# Nanobody substitutions against a response regulator receiver protein

The target is a response regulator receiver protein from Cytophagales.

Target sequence: MATPSLNTPQSLATFVCLVDDTADYRSLVELIFKGYLPGCSLRSFENGQAFLNTLQQLSEKPNLVLLDQHMPGLSGYQTLVALKQQAQYRFIPIVMMSADASHSEISSFYGAGAATFLPKPMDFNTLTETLLTACQYASKLA

Starting nanobody, numbered sequentially along the chain: QVQLVESGGGLVQPGRSLRLSCAASGYLFKYVEMAWYRQAPGKQRELVASIDSEGRTKYADSVKGRFTISRDNGKNTVYLQMNSLKPEDTAVYYCNVFLQSYWGQGTQVTVSS

This is the structural model for those sequences.
């Protein structure tokens, strides 16, 4: 039996999408995935519209989406609503991320179907542990 | 802030069953995805099972077919029914809203012959 790494497309790895307009944050998360999360692949997007457009073209849907709330143009909340309105994406777990979210904002994320909410910023070790758990969760979905 | 209290752990022989309960506070319970995690000595905490707001469940391969997660939104409670327990199920079990970093004290499950 051949090992998965010889002829396996990237689709066998747990596939996570990050949508966040902050380049330094995208780079930090990419570093964590590359250095600490073997078995999970990450694709990052700088805004919600780019994510939604690309998602329509992907042969494999993400197992998990990490979605920043505060982005210019299409906000995280608006992106969340757009995803949950489409049957093919409705069950993809969406993790909302935000700094300084009010109680009412957090309630609206959950009401719109977010799987959970993560505050920003998180220290490196807490972020790494959280992303490892998210990756493990997403891998059990595959 | 949601407060979570786990209970129902204990010492049991292999092959026996336990039912864990997680009492939650907060008006968001019916909307959130809830999960059970466990942490064995010297190991990282791992996801065991999850249940979303619509009742859909997911399980770690190591427990699939033996464990059942359920929720009662009227009582703000999540359950983990653990059947056919094995020594490797020995751990402190925690419930939480999915991916939240706040943890209660958990409930100890020890499976020993």

Every structure and effect described here is computed rather than measured, and rests on a model's assessment of the predicted interface.

## Val32 to Met, Val97 to Ile

With methionine in place of Val32 in CDR1 and isoleucine in place of Val97 in CDR3, the nanobody is a better predicted binder and becomes the current lead. The starting design could not be placed reliably. Now Met32 rests against target Tyr110, while Ile97 grazes target Tyr110, Ala115 and Thr116. Extra hydrophobic reach probably helps, though either substitution could be responsible.

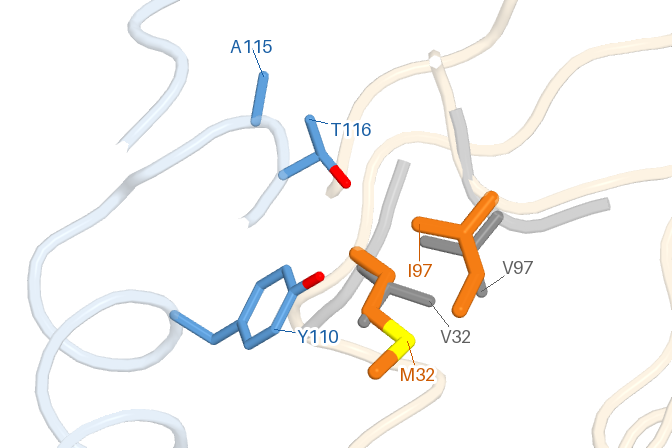
Met32 and Ile97 near target Tyr110, Ala115 and Thr116, with old side chains gray, new ones orange and target residues blue. Here and below, any dashes link polar atoms that lie close in one sampled model; the text goes by what most predictions agree on, which may be fewer bonds.

## Glu54 to Asp, Leu99 to Tyr

Aspartate in place of Glu54 in CDR2, with tyrosine in place of Leu99 in CDR3, is predicted to be severely damaging. In the lead, Glu54 forms a salt bridge with target Arg90, and Leu99 nestles among target Val95, Thr116, Leu118, Thr130, Thr133 and Ala134. No dependable binding mode remains. Tyrosine may overfill that pocket, or the shorter acid may miss the arginine.

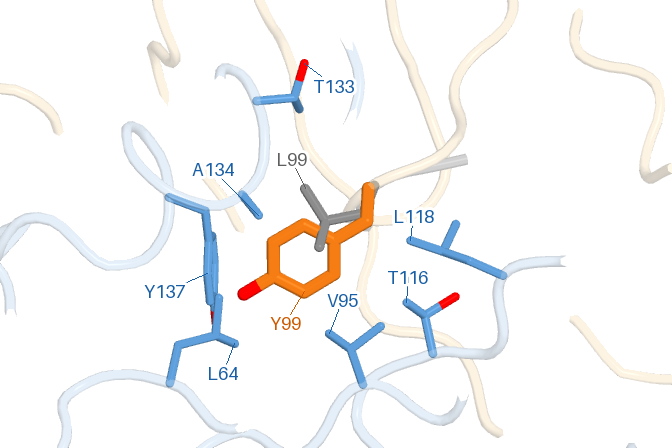
Tyrosine in place of Leu99, near target Val95, Leu118 and Ala134.

## Arg56 to His, Leu99 to Val

A design with histidine in place of Arg56 in CDR2 and valine in place of Leu99 underperforms badly in silico. Arg56 normally lies against target Phe91, but here the whole arrangement becomes uncertain. Valine may be too short to fill the leucine's pocket, although histidine could share the blame.

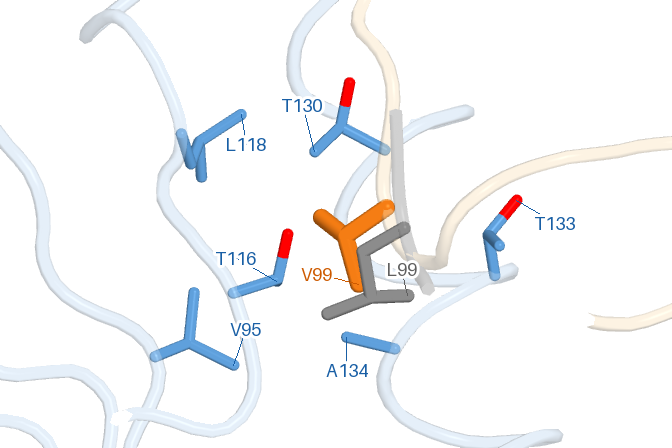
Valine in place of Leu99, near target Val95, Leu118 and Thr130.

## Tyr59 to Val, Gln100 to Leu

Valine in place of Tyr59 in CDR2 and leucine in place of Gln100 in CDR3 give a poorer predicted binder. The lead's Tyr59 only brushes target Lys140 and Leu141, whereas Gln100 hydrogen-bonds to target Thr116 and the Phe117 backbone. Leucine's side chain cannot make such bonds, which may be why this design finds no settled position.

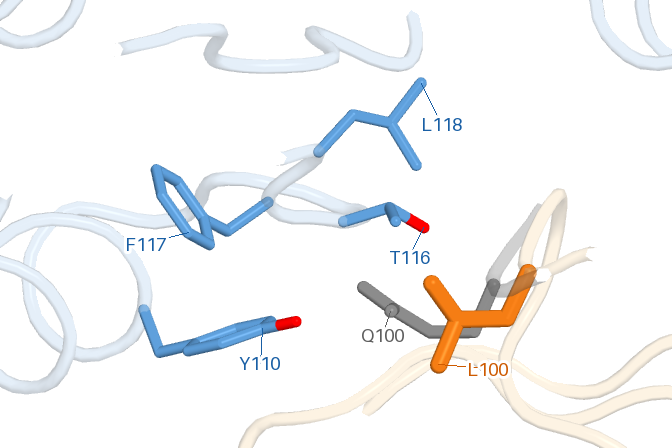
Leucine in place of Gln100, beside target Thr116 and Phe117.

## Phe98 to Trp

Tryptophan in place of Phe98 in CDR3 is expected to reduce affinity sharply. Phe98 sits against target Leu64 and Tyr137 while its backbone hydrogen-bonds to target Thr116. With tryptophan, no convincing complex emerges. The larger ring probably cannot fit without displacing that backbone.

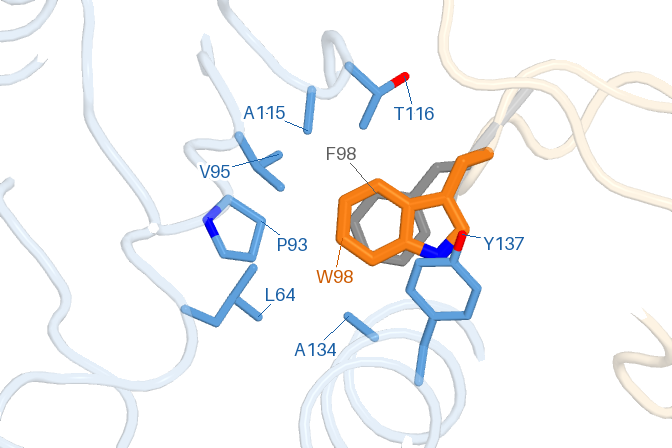
Tryptophan in place of Phe98, near target Leu64, Thr116 and Tyr137.

## Tyr27 to Lys, Tyr59 to Asp

Lysine in place of Tyr27 in CDR1, with aspartate in place of Tyr59, is predicted to be tolerated, and the lead is unchanged. Tyr27's hydrogen bond to target Ser107 disappears, and the lysine finds no consistent partner. Asp59 keeps only a glancing contact with target Lys140. Neither tyrosine seems essential.

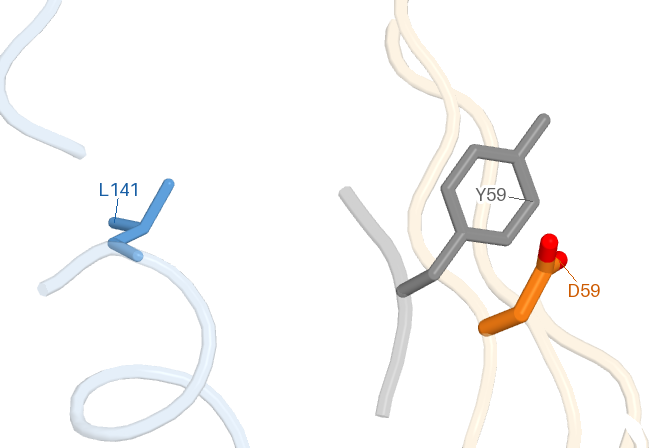
Aspartate in place of Tyr59, beside target Leu141.

## Met32 to Ile

Isoleucine in place of Met32 underperforms in silico. Where methionine packed against target Tyr110, there is no longer a trustworthy interface. Both residues are hydrophobic and similar in size, so shape probably matters: flexible methionine may reach the ring where a beta-branched side chain cannot.

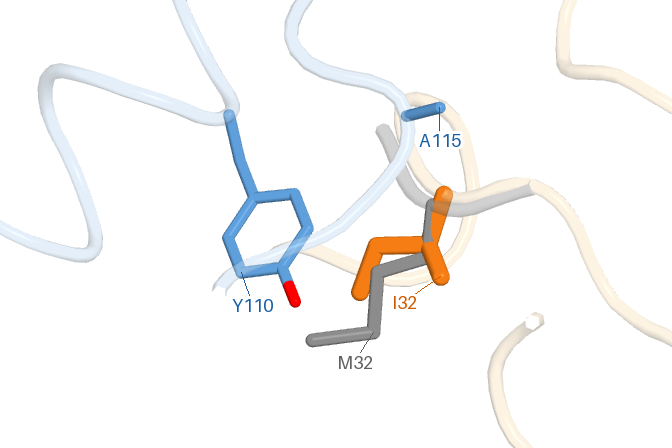
Isoleucine in place of Met32, near target Tyr110 and Ala115.

## Gln100 to Tyr

Tyrosine in place of Gln100 is predicted to be damaging. The lead's hydrogen bonds to target Thr116 and Phe117 give way to an ill-defined complex. Tyrosine can hydrogen-bond too, but the slender glutamine amide seems to suit this strand better than either a ring or the earlier leucine.

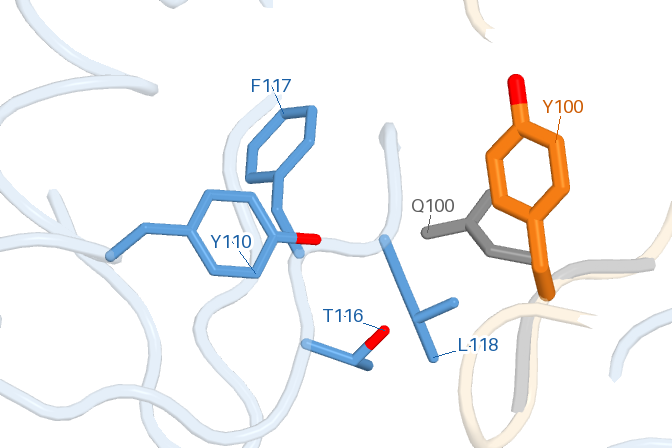
Tyrosine in place of Gln100, beside target Thr116 and Phe117.

## Ser101 to Asn

Asparagine in place of Ser101 in CDR3 leaves predicted affinity about the same and is not kept. Serine skims target Thr126 and Thr130, while asparagine packs against the first and hydrogen-bonds to the second. Binder Phe98 also gains packing against target Thr116. The cost of stripping water from the amide may offset these additions.

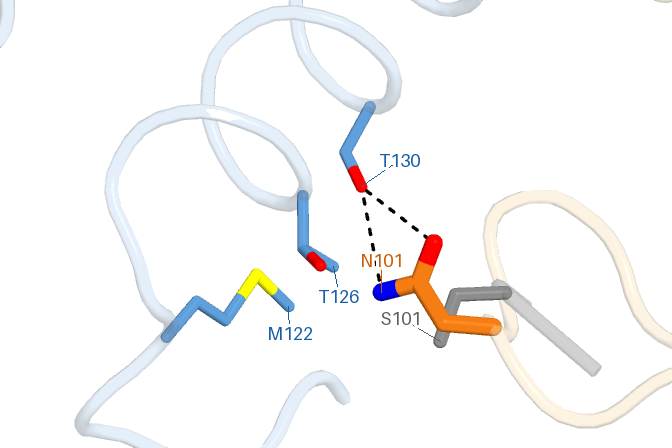
Asparagine in place of Ser101, near target Thr126 and Thr130.

## Arg56 to Pro, Tyr59 to Asp

With proline in place of Arg56 and aspartate in place of Tyr59, the design is a poorer predicted binder. Its placement is unreliable, so the lead's contacts with target Phe91, Lys140 and Leu141 cannot be traced. Since Asp59 was tolerated in another pairing, suspicion falls on proline, which removes the long side chain and constrains the CDR2 backbone.

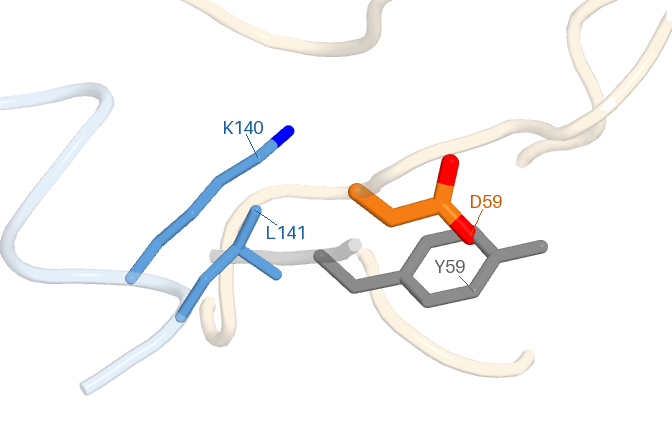
Aspartate in place of Tyr59, near target Lys140 and Leu141.

## Glu33 to Gln, Lys58 to Ala

Glutamine in place of Glu33 in CDR1 and alanine in place of Lys58 in CDR2 are expected to enhance affinity greatly, and this design becomes the current lead. Gln33 preserves glutamate's packing and backbone pairing with target Ala115 and its hydrogen bond to target Tyr137, but stops packing on that ring. Ala58 scarcely reaches target Tyr137 and Leu141, where lysine lay snugly.

Nearby, target Thr116 gains packing from binder Ile97 and loses its hydrogen bond with binder Gln100. These contacts do not readily explain so large a gain, though a neutral amide may be cheaper to bury than a carboxylate.

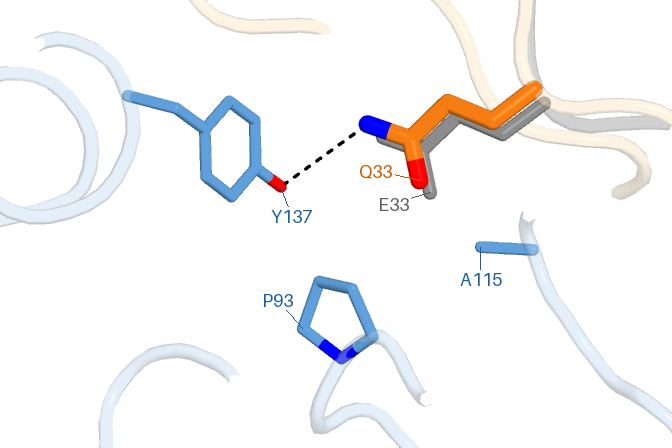
Glutamine in place of Glu33, near target Pro93, Ala115 and Tyr137.

## Met32 to Val, Leu99 to Gly

Valine in place of Met32 and glycine in place of Leu99 make a far poorer predicted binder. The nanobody no longer docks convincingly. Valine probably falls short of target Tyr110, and glycine offers no side chain to the pocket around target Val95 and Leu118. The two costs cannot be separated here.

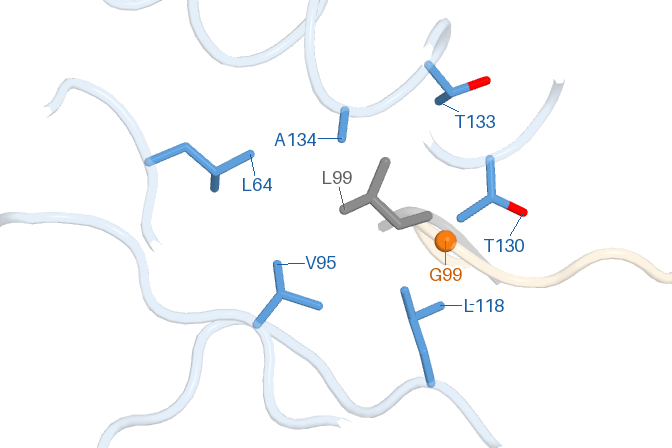
Glycine in place of Leu99, near target Val95, Leu118 and Ala134.

## Ala58 to Lys

With lysine in place of Ala58, the design outperforms the current lead in silico and succeeds it. The restored side chain lies along target Tyr137, Leu141 and Ala142, presumably using methylene groups that alanine lacks. Binder Gln33 gains packing with target Pro93, as does framework Leu47 with target Gln136 and Leu141. Only Gln33 now distinguishes this design from the earlier Glu33 lead, so the large gain belongs to glutamine.

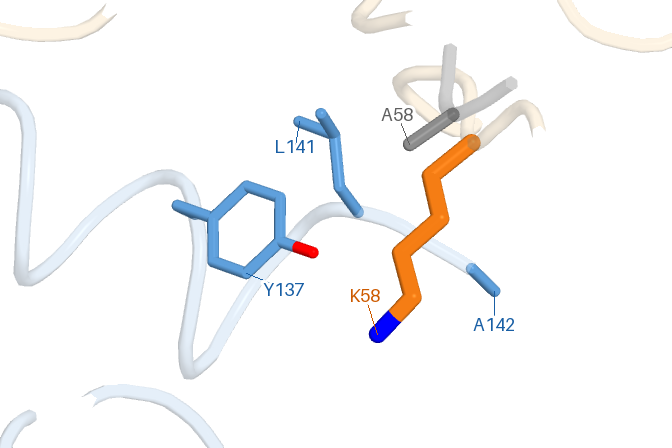
Lysine in place of Ala58, beside target Tyr137, Leu141 and Ala142.

## Leu28 to Ile, Ser50 to Asn

Isoleucine in place of Leu28 in CDR1, with asparagine in place of Ser50 in CDR2, is predicted to be highly damaging. Leucine packs against target Ser107 and Tyr110, but isoleucine merely grazes Ser107. Asn50, like serine, meets target Tyr137. Despite new hydrogen bonds to that tyrosine, binder Tyr27 loses its bond to target Ser107, and Gln33 its backbone pairing with target Ala115, suggesting that CDR1 is unseated.

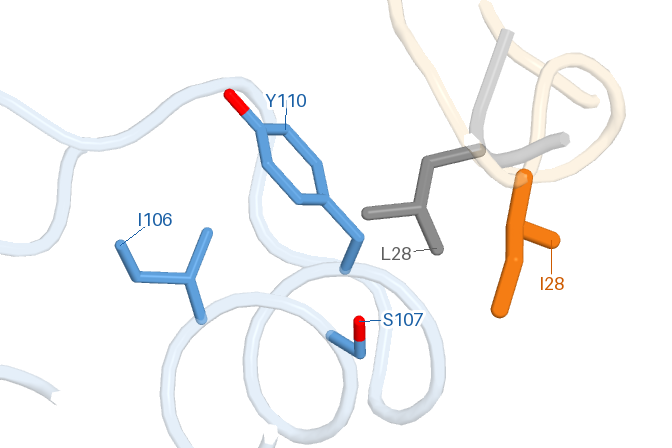
Isoleucine in place of Leu28, near target Ser107 and Tyr110.

## Glu54 to Met, Lys58 to Met

Methionine in place of both Glu54 and Lys58 underperforms by a wide margin in silico. Glu54 by now only skirts target Arg90 and Phe91, and Met54 packs against the latter. Met58 keeps target Tyr137 but trades Leu141 and Ala142 for Lys140. The nanobody shifts, separating its Leu28 from target Tyr110 and breaking Gln33's backbone bond with target Ala115, which probably outweighs the new packing.

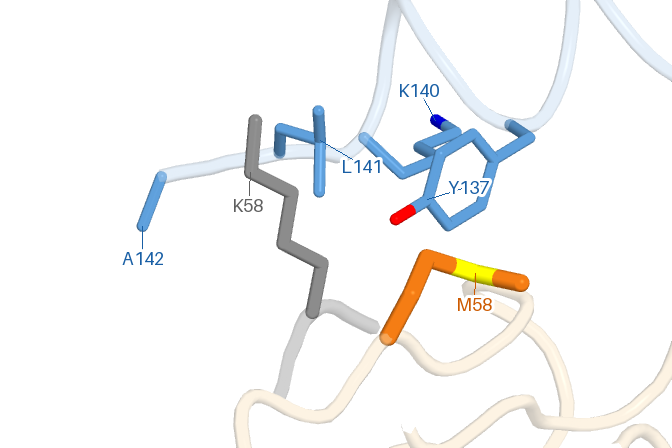
Methionine in place of Lys58, near target Tyr137, Lys140 and Leu141.

## Tyr59 to Trp, Leu99 to Tyr

Tryptophan in place of Tyr59 and tyrosine in place of Leu99 are expected to reduce affinity steeply. In the lead, Tyr59 pairs backbone to backbone with target Ala142 and Leu99 fills its pocket, but this design has no clear binding mode. Tyr99 has now fared badly with different partners, making pocket crowding the likelier cause.

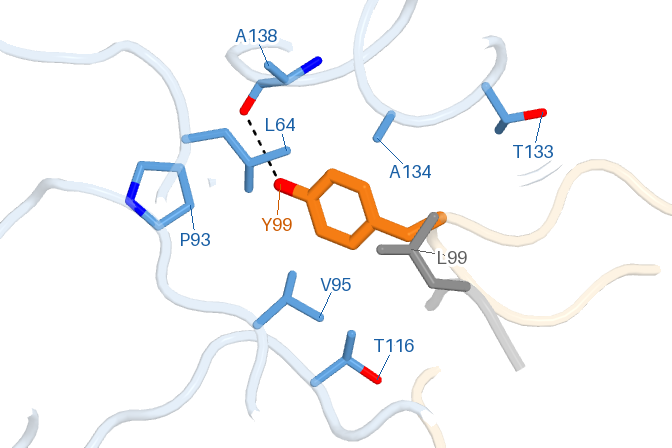
Tyrosine in place of Leu99, near target Leu64, Val95 and Ala134.

## Met32 to Phe, Gln33 to Glu

With phenylalanine in place of Met32 and glutamate in place of Gln33, the nanobody is a much poorer predicted binder. Phe32 still meets target Tyr110, but binder Leu28 no longer does. Glu33 packs against and hydrogen-bonds to target Tyr137, while giving up target Pro93 and the backbone bond with Ala115. This fits the preference for a neutral residue at 33, though the rigid ring may also disturb CDR1.

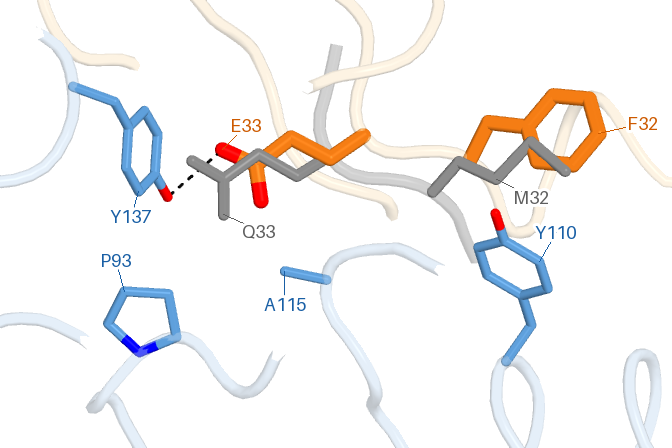
Phe32 and Glu33 in the binder, near target Pro93, Tyr110, Ala115 and Tyr137.

## Leu28 to Phe, Ser101 to Arg

Phenylalanine in place of Leu28, with arginine in place of Ser101, is predicted to be very damaging. Phe28 retains target Ser107 but loses Tyr110, while Arg101 leans on target Thr126, which serine only brushed. Hydrogen bonds appear elsewhere, but binder Tyr27 releases target Ser107 and framework Arg45 loses its salt bridge to target Glu129. Either bulkier residue could be nudging the interface out of register.

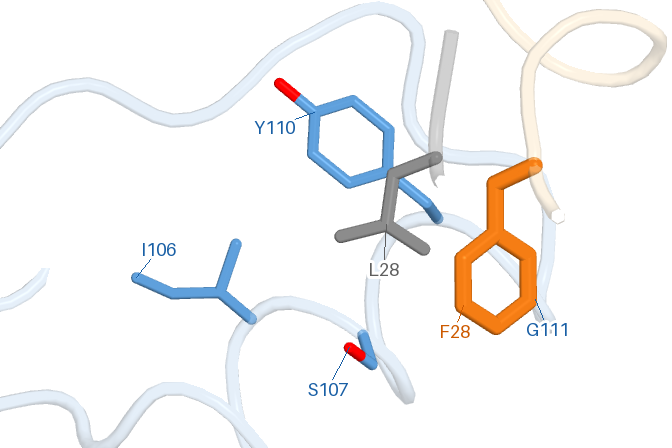
Phenylalanine in place of Leu28, beside target Ser107 and Tyr110.

## What the target wants from a binder

The best design carries Met32, Gln33 and Ile97. It is a far better predicted binder than the start, with a confidently modelled interface.

Final sequence: QVQLVESGGGLVQPGRSLRLSCAASGYLFKYMQMAWYRQAPGKQRELVASIDSEGRTKYADSVKGRFTISRDNGKNTVYLQMNSLKPEDTAVYYCNIFLQSYWGQGTQVTVSS

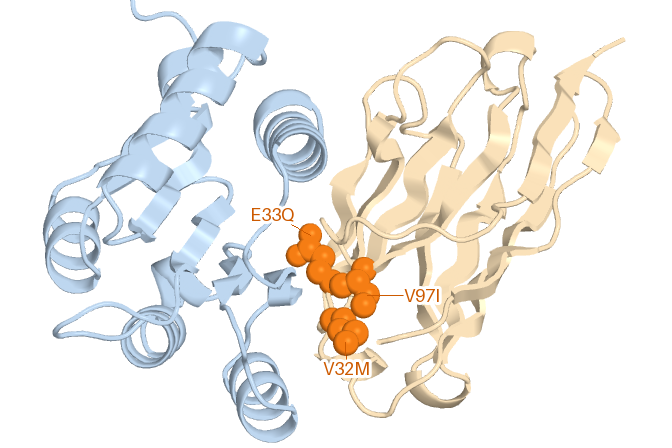
The final complex, with the target pale blue, the binder pale orange and side chains that differ from the start as orange spheres.

The predictions favor closely fitted hydrophobic residues in CDR3: Phe98 against target Leu64 and Tyr137, and Leu99 between the target's Val95 and Leu118 strands and its Ala134 helix. Flanking them, Ile97 meets target Thr116, and polar Gln100 hydrogen-bonds to the backbone of target Phe117.

In CDR1 they favor Leu28 and flexible Met32 against target Tyr110, and neutral Gln33 with its backbone paired to target Ala115. The long Lys58 of CDR2 and framework Leu47 cover target Tyr137 and Leu141, while framework Arg45 complements target Glu129.

Binder positions 27, 59 and 101 appear to accept some polar substitutions. The predictions argue against a larger ring at 98, beta branching at 32, an acid at 33, tyrosine at 100 and trimming Lys58 to alanine. Replacing Leu28 or Leu99 also looks costly, although that evidence comes only from paired substitutions.